# Fitting a nanobody to a strand and its neighboring helices

An exposed protein strand offers backbone hydrogen bonds to a partner, but the side chains around it must also be accommodated. At this site they mix hydrocarbon surfaces with acidic and basic groups, so a binder has to suit oily and charged neighbors at once.

The target is a predicted transcriptional regulator from Clostridium kluyveri, possibly just one domain of it, and the binder is a nanobody. All structures and outcomes here are computed, not measured.

Target sequence: MNGLNLKIERIKKGLSQKQLASMLGVTNQTISDYERCKISPSLSNMEKICKILNINPRKLFFNNDEKEGDKVLEIIIPEDNKKLDRQIKALEYAIQHNTNEKDKCIHKKAYDRLVEERKNRLAKEDSDND

Starting nanobody: QVQLVESGGGLVQAEGSLRLSCLVSGDNPSIDDAGWYRQAPGKQREFVARIINEVIKEYADSVRGRFTISKDNSKKTLYLQMGSLQPEDTAVYYCRLDPKPDYWGQGTQVTVSS

Residues are numbered sequentially along each chain, without an antibody numbering scheme. In the starting model, V55, K57 and Y59 of the binder's CDR2, its second complementarity-determining region, pair backbone to backbone with target I76, E74 and V72. Each step mutates the parent sequence, meaning the best nanobody so far.

## Step 1: Y59->L

Binder Y59 makes a backbone hydrogen bond with target V72. What happens when leucine replaces this aromatic residue?

Prediction: The modelled interface is essentially unchanged, and the parent sequence stays. L59 keeps the hydrogen bond, which does not involve the ring.

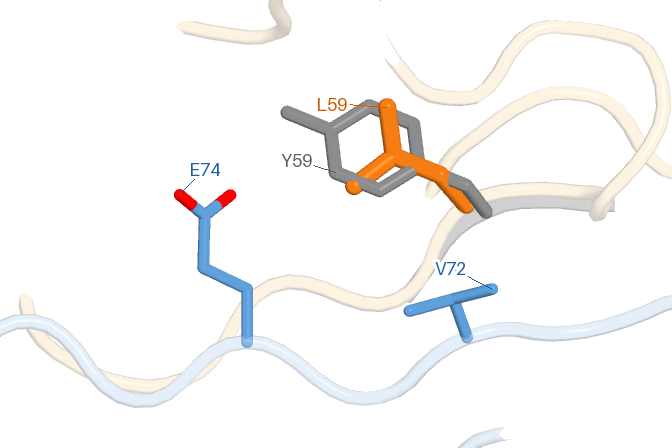
Y59->L near target V72 and E74, with the old side chain gray, the new one orange and target residues blue. Each close-up shows one of several predicted models, with close polar atoms joined by dashes; only those that persist from model to model count as bonds in the text.

## Step 2: I56->K

In CDR2, I56 rests against the target's helical residues I106, H107 and A110. How does lysine fare there?

Prediction: The mutation is predicted to destabilize the complex and is dropped. No reliable binding pose emerges. A plausible cause is the cost of bringing a charge into largely nonpolar surroundings.

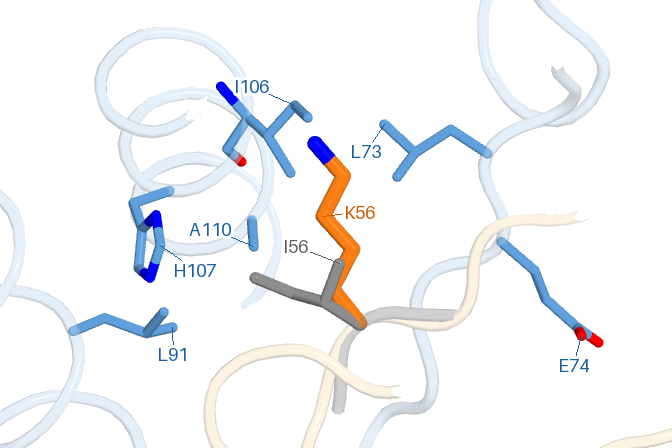
I56->K laid onto the earlier design's pose, near target I106, H107 and A110.

## Step 3: Y59->V

Valine is small, branched and common in strands. Does it change anything in place of Y59, the backbone partner of target V72?

Prediction: The predicted effect is neutral, so tyrosine remains. The bond to V72 survives again, suggesting that this position contributes mainly through its main chain.

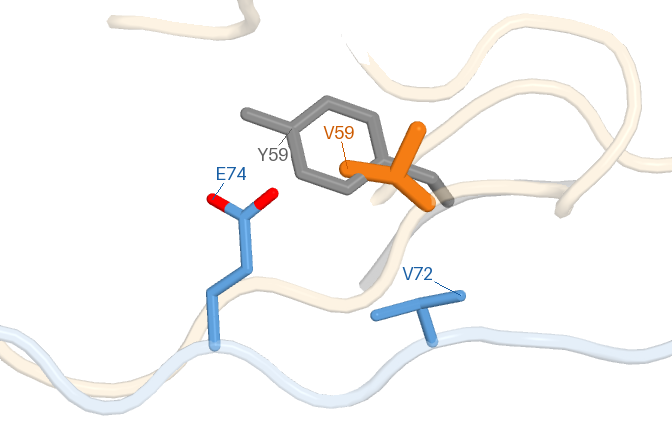
Y59->V beside target V72 and E74.

## Step 4: E54->Y

CDR2 residue E54 only grazes target I76, K83 and Q87. What does trading its acid for an aromatic ring do?

Prediction: The variant is about level by the score and is not kept. Y54 merely brushes target I76 and Q87, apparently burying little of its ring, although binder V55 gains packing against I76.

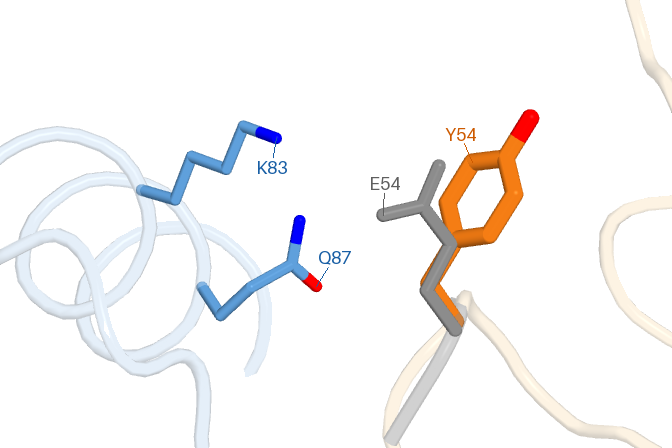
E54->Y with target K83 and Q87.

## Step 5: E58->Y

E58 in CDR2 lies against target L73, close to the like charge of target E68. How does uncharged tyrosine compare?

Prediction: The modelled interface deteriorates, and the parent sequence stands. The pose is uncertain. Removing the charge should ease repulsion, so the bulky, rigid ring may be the difficulty.

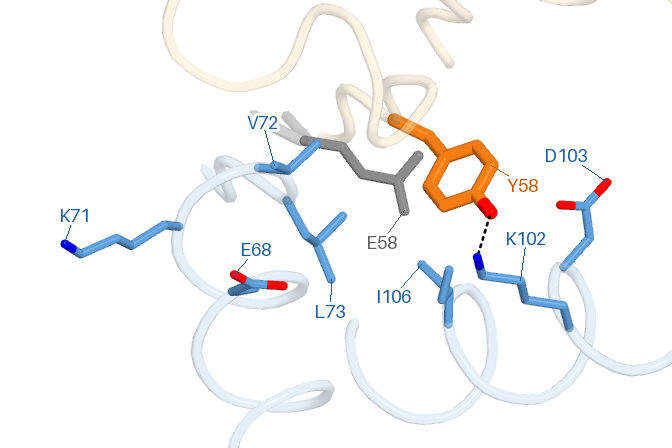
E58->Y among target E68, K71, L73 and I106.

## Step 6: I52->R

I52, also in CDR2, makes only glancing contact with target H107. What follows from a long, positive arginine?

Prediction: Predicted stability hardly moves, and the mutation is left behind. R52 forms a salt bridge with target D103 and leans on I106. Binder N53 gains a hydrogen bond to target H107, binder E54 meets target Q87, and binder D33 no longer sits near the like charge of D103.

However, binder R50 loses its own bridge to D103 and approaches positive target K71. One arginine seems to displace the other, for little net gain.

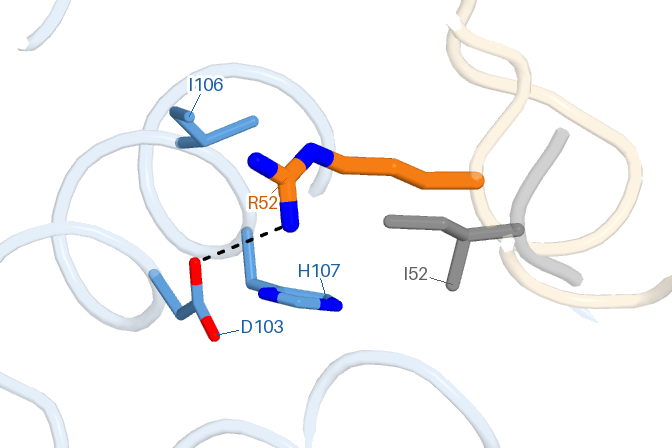
I52->R with target D103, I106 and H107.

## Step 7: I56->Q

Glutamine is polar but uncharged. Can it stand in for I56 against target I106, H107 and A110?

Prediction: The two are comparable by the score, and isoleucine stays. Q56 packs against target I106 and A110 and hydrogen bonds to H107 and the I106 backbone. Binder E54 and E58 pick up target Q87 and K71, respectively, and binder D33 moves clear of target D103. The hydrogen bonds may just repay the cost of taking an amide out of water.

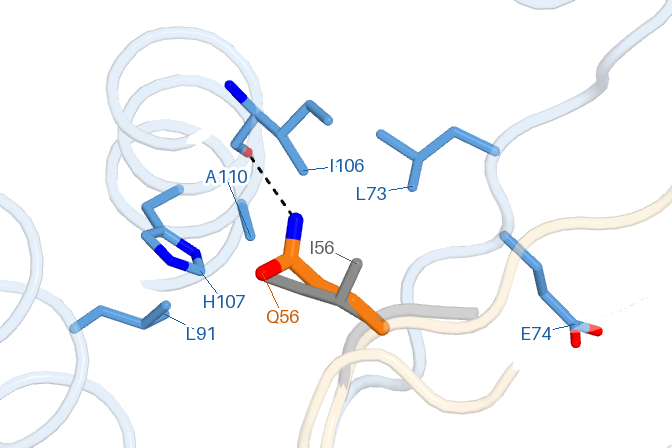
I56->Q facing target I106, H107 and A110.

## Step 8: R50->N

R50, at the start of CDR2, forms a salt bridge with target D103. What if it becomes a short, neutral asparagine?

Prediction: The predicted effect is negative, so arginine is retained. The variant cannot be placed with confidence. Asparagine cannot form a salt bridge, which probably leaves target D103 uncompensated near the binder's acidic D33.

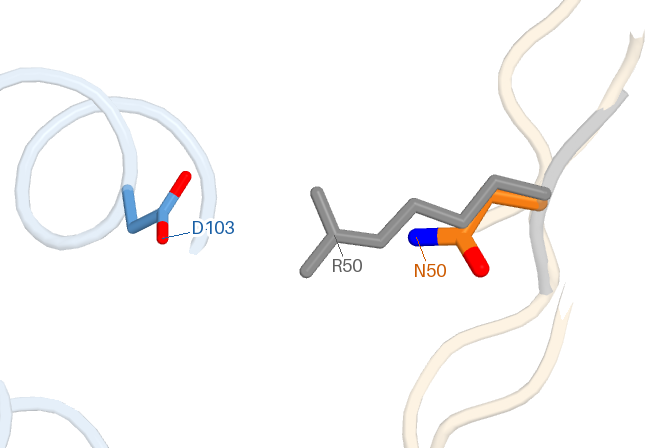
R50->N opposite target D103.

## Step 9: V55->A

Binder V55 pairs with the backbone of target I76 while its side chain touches P78, Q87 and L91. Does trimming it to alanine matter?

Prediction: The modelled interface holds about steady, and the parent sequence is unchanged. A55 loses the packing but keeps the hydrogen bond, so the backbone pairing may be the more important contribution.

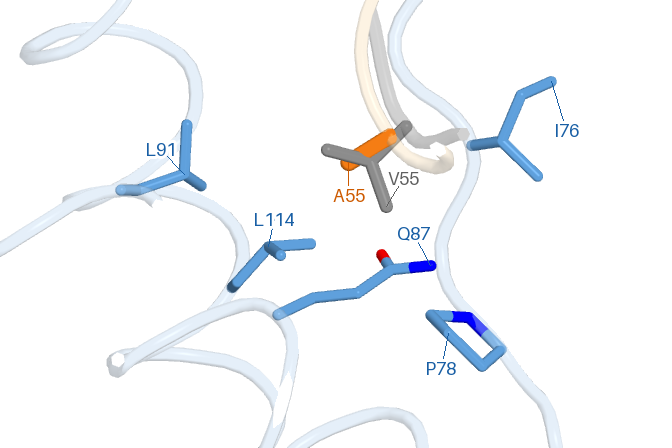
V55->A near target I76, P78, Q87 and L91.

## Step 10: I56->V

Valine is isoleucine shortened by one carbon. How does it do at position 56, where the binder meets target I106, H107 and A110?

Prediction: This variant is inferior by the score and is discarded. It has no dependable pose. Since glutamine is tolerated and lysine is not, the position seems to need sufficient reach without a charge.

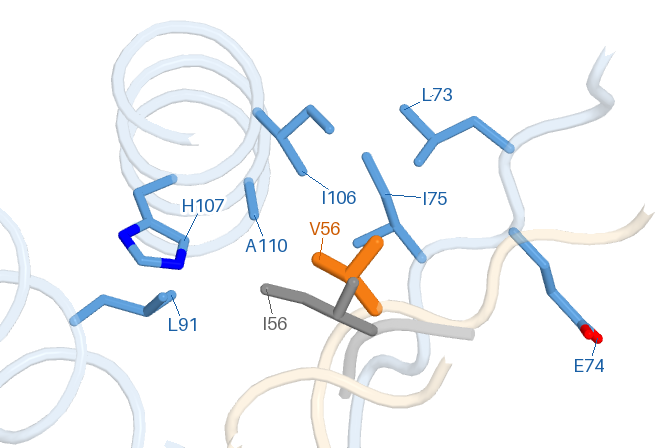
I56->V beside target L91, I106, H107 and A110.

## Step 11: N53->D

N53 in CDR2 lightly brushes target Q87, L91 and H107. What comes of aspartate, similar in shape but negative?

Prediction: Aspartate is predicted to destabilize the complex and is not adopted. The binding geometry is unresolved, so contacts offer no explanation. Its charge may lose access to water without gaining a partner.

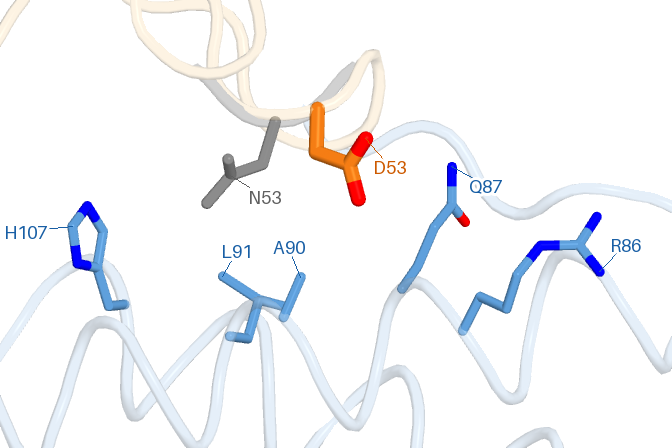
N53->D near target Q87, L91 and H107.

## Step 12: E58->L

Binder E58 still touches target L73 and sits near acidic target E68. What does nonpolar leucine do here?

Prediction: The modelled interface improves, and E58->L enters the parent sequence. L58 packs against target L73 and I106, though binder D61 loses its backbone bond to target D70. Leucine likely removes the repulsion while fitting a hydrophobic patch that suits tyrosine less well.

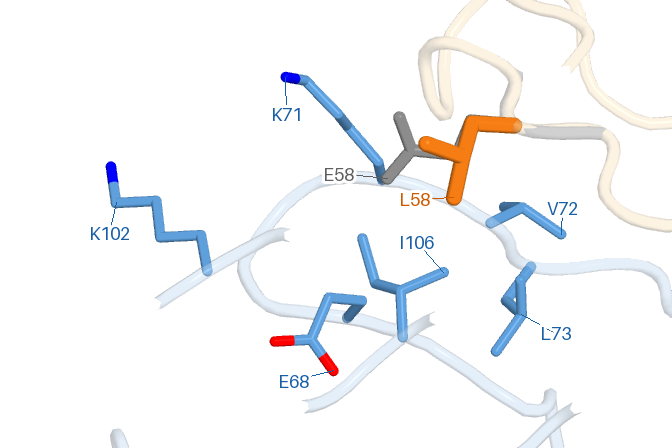
E58->L among target E68, L73 and I106.

## Step 13: I52->L

In the new parent sequence, I52 rests against target H107. Leucine has the same atoms, branched one carbon farther from the backbone. Does that shape make a difference?

Prediction: The mutation is predicted to stabilize the complex and is carried forward. L52 reaches target D103 and I106 as well as H107, and binder E54 settles against target Q87. The shifted branch probably fits the helix better, and unlike arginine it leaves the binder's R50 salt bridge intact.

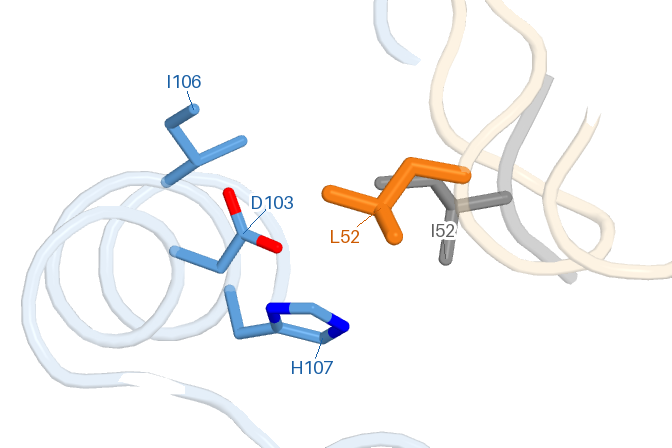
I52->L against target D103, I106 and H107.

## Step 14: V55->L

Binder V55 now contacts target I76, P78, Q87, L91 and L114, alongside its backbone bond to I76. How does the larger leucine compare?

Prediction: The predicted effect is strongly negative, and valine stays. L55 keeps the hydrogen bond and touches target P78 and Q87, but loses packing with I76, L91 and L114. Given the earlier tolerance of alanine, this looks like a size limit: a larger hydrophobic group can sit less snugly.

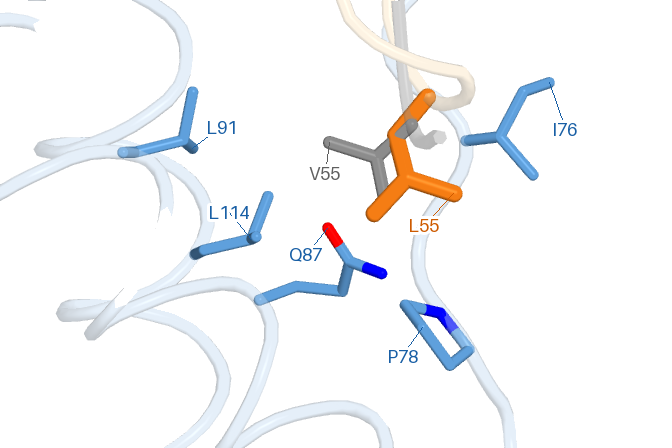
V55->L with target I76, P78, Q87, L91 and L114.

## Step 15: P29->V

P29 lies in CDR1 and has no lasting contact with the target. Does exchanging its rigid ring for valine have an effect?

Prediction: Little changes by the score, so proline remains. V29 also makes no persistent contact. Elsewhere, binder R64 comes near the like charge of target K67, at no evident cost.

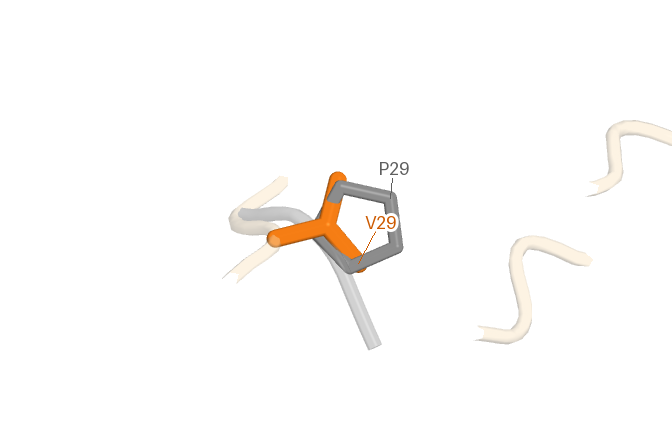
P29->V, with no target residue close enough to draw.

## Step 16: D32->N

D32, another CDR1 residue, has no regular partner on the target. What happens when asparagine removes its charge?

Prediction: The predicted effect is negligible, and the mutation is not kept. N32 stays unengaged, probably too distant for the charge to matter much. Binder L52 loses its contact with target D103.

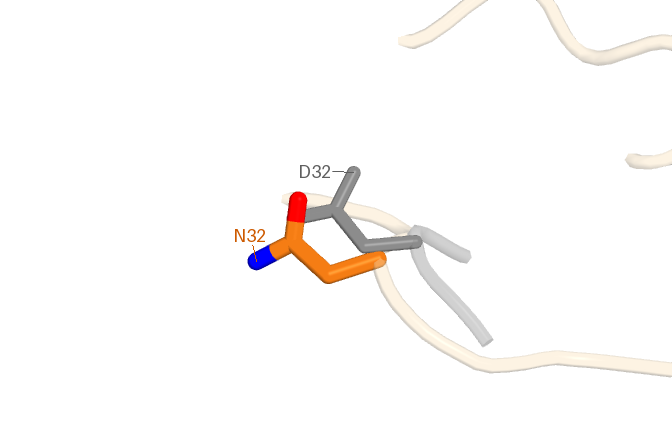
D32->N, with no target residue within drawing range.

## Step 17: L58->G

Binder L58 sits against target L73 and I106. How does the complex respond to glycine, which has no side chain?

Prediction: The modelled interface deteriorates sharply, and leucine is retained. No trustworthy pose is found. Glycine presumably both vacates the hydrophobic patch and loosens the backbone that pairs with the target strand.

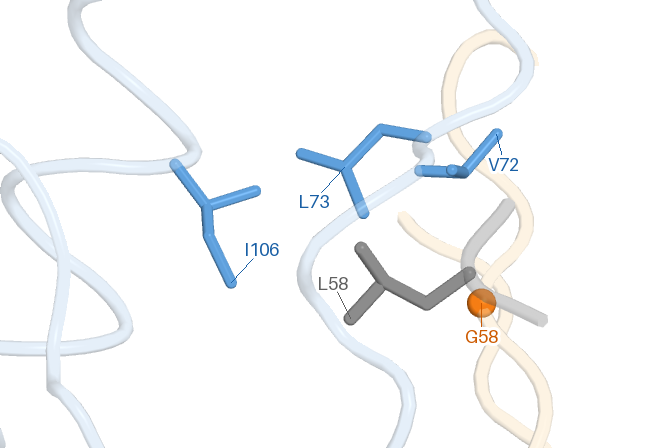
L58->G beside target V72, L73 and I106.

## Step 18: N53->G

Binder N53 only skims target Q87, L91 and H107. What does glycine do in this part of CDR2?

Prediction: The variant is superior by the score and becomes the parent sequence. G53 has no consistent target contact and binder L52 loses its touch on target D103, so contacts do not explain the gain. Glycine may ease the loop's turn or remove an awkward polar group, and aspartate would offer neither relief.

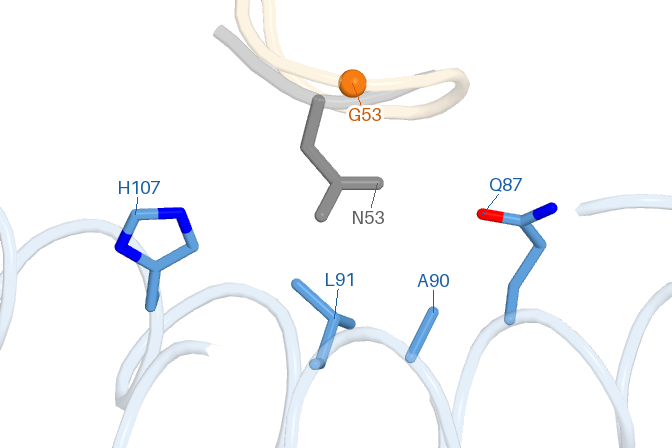
N53->G near target Q87, A90, L91 and H107.

## The design with I52->L, N53->G and E58->L

The best design carries these three CDR2 mutations. It is far superior to the start by the score, although confidence in its predicted interface is moderate.

Final nanobody: QVQLVESGGGLVQAEGSLRLSCLVSGDNPSIDDAGWYRQAPGKQREFVARILGEVIKLYADSVRGRFTISKDNSKKTLYLQMGSLQPEDTAVYYCRLDPKPDYWGQGTQVTVSS

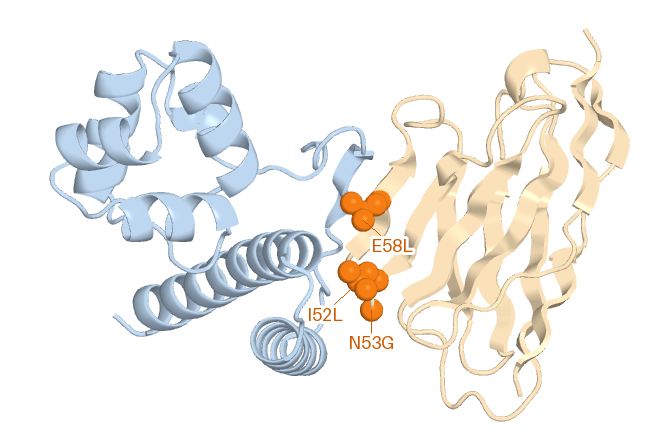
The final complex, with the target pale blue, the binder pale orange and the changes I52->L, N53->G and E58->L as orange spheres.

## What this target wants from a binder

The predictions favor a CDR2 that pairs with the target strand, joining the backbones of binder positions 55, 57 and 59 to target I76, E74 and V72. Position 59 accepts tyrosine, leucine or valine. Position 55 does best kept small, as valine or alanine.

Beside that pairing, they favor uncharged side chains of fitting shape. In the final model, binder L58 covers target L73, binder L52 meets target H107, and binder I56 lies against target I106, H107 and A110, where glutamine is also tolerated. Glycine is preferred at binder position 53.

Around the edge, the models favor a positive partner for target D103, supplied by binder R50. In the framework, D61 and R64 form salt bridges with target K67 and D65, and F47 rests on target K71, though no mutation tests these.

The predictions argue against leucine at binder position 55, lysine or valine at 56, tyrosine or glycine at 58, aspartate at 53 and asparagine at 50.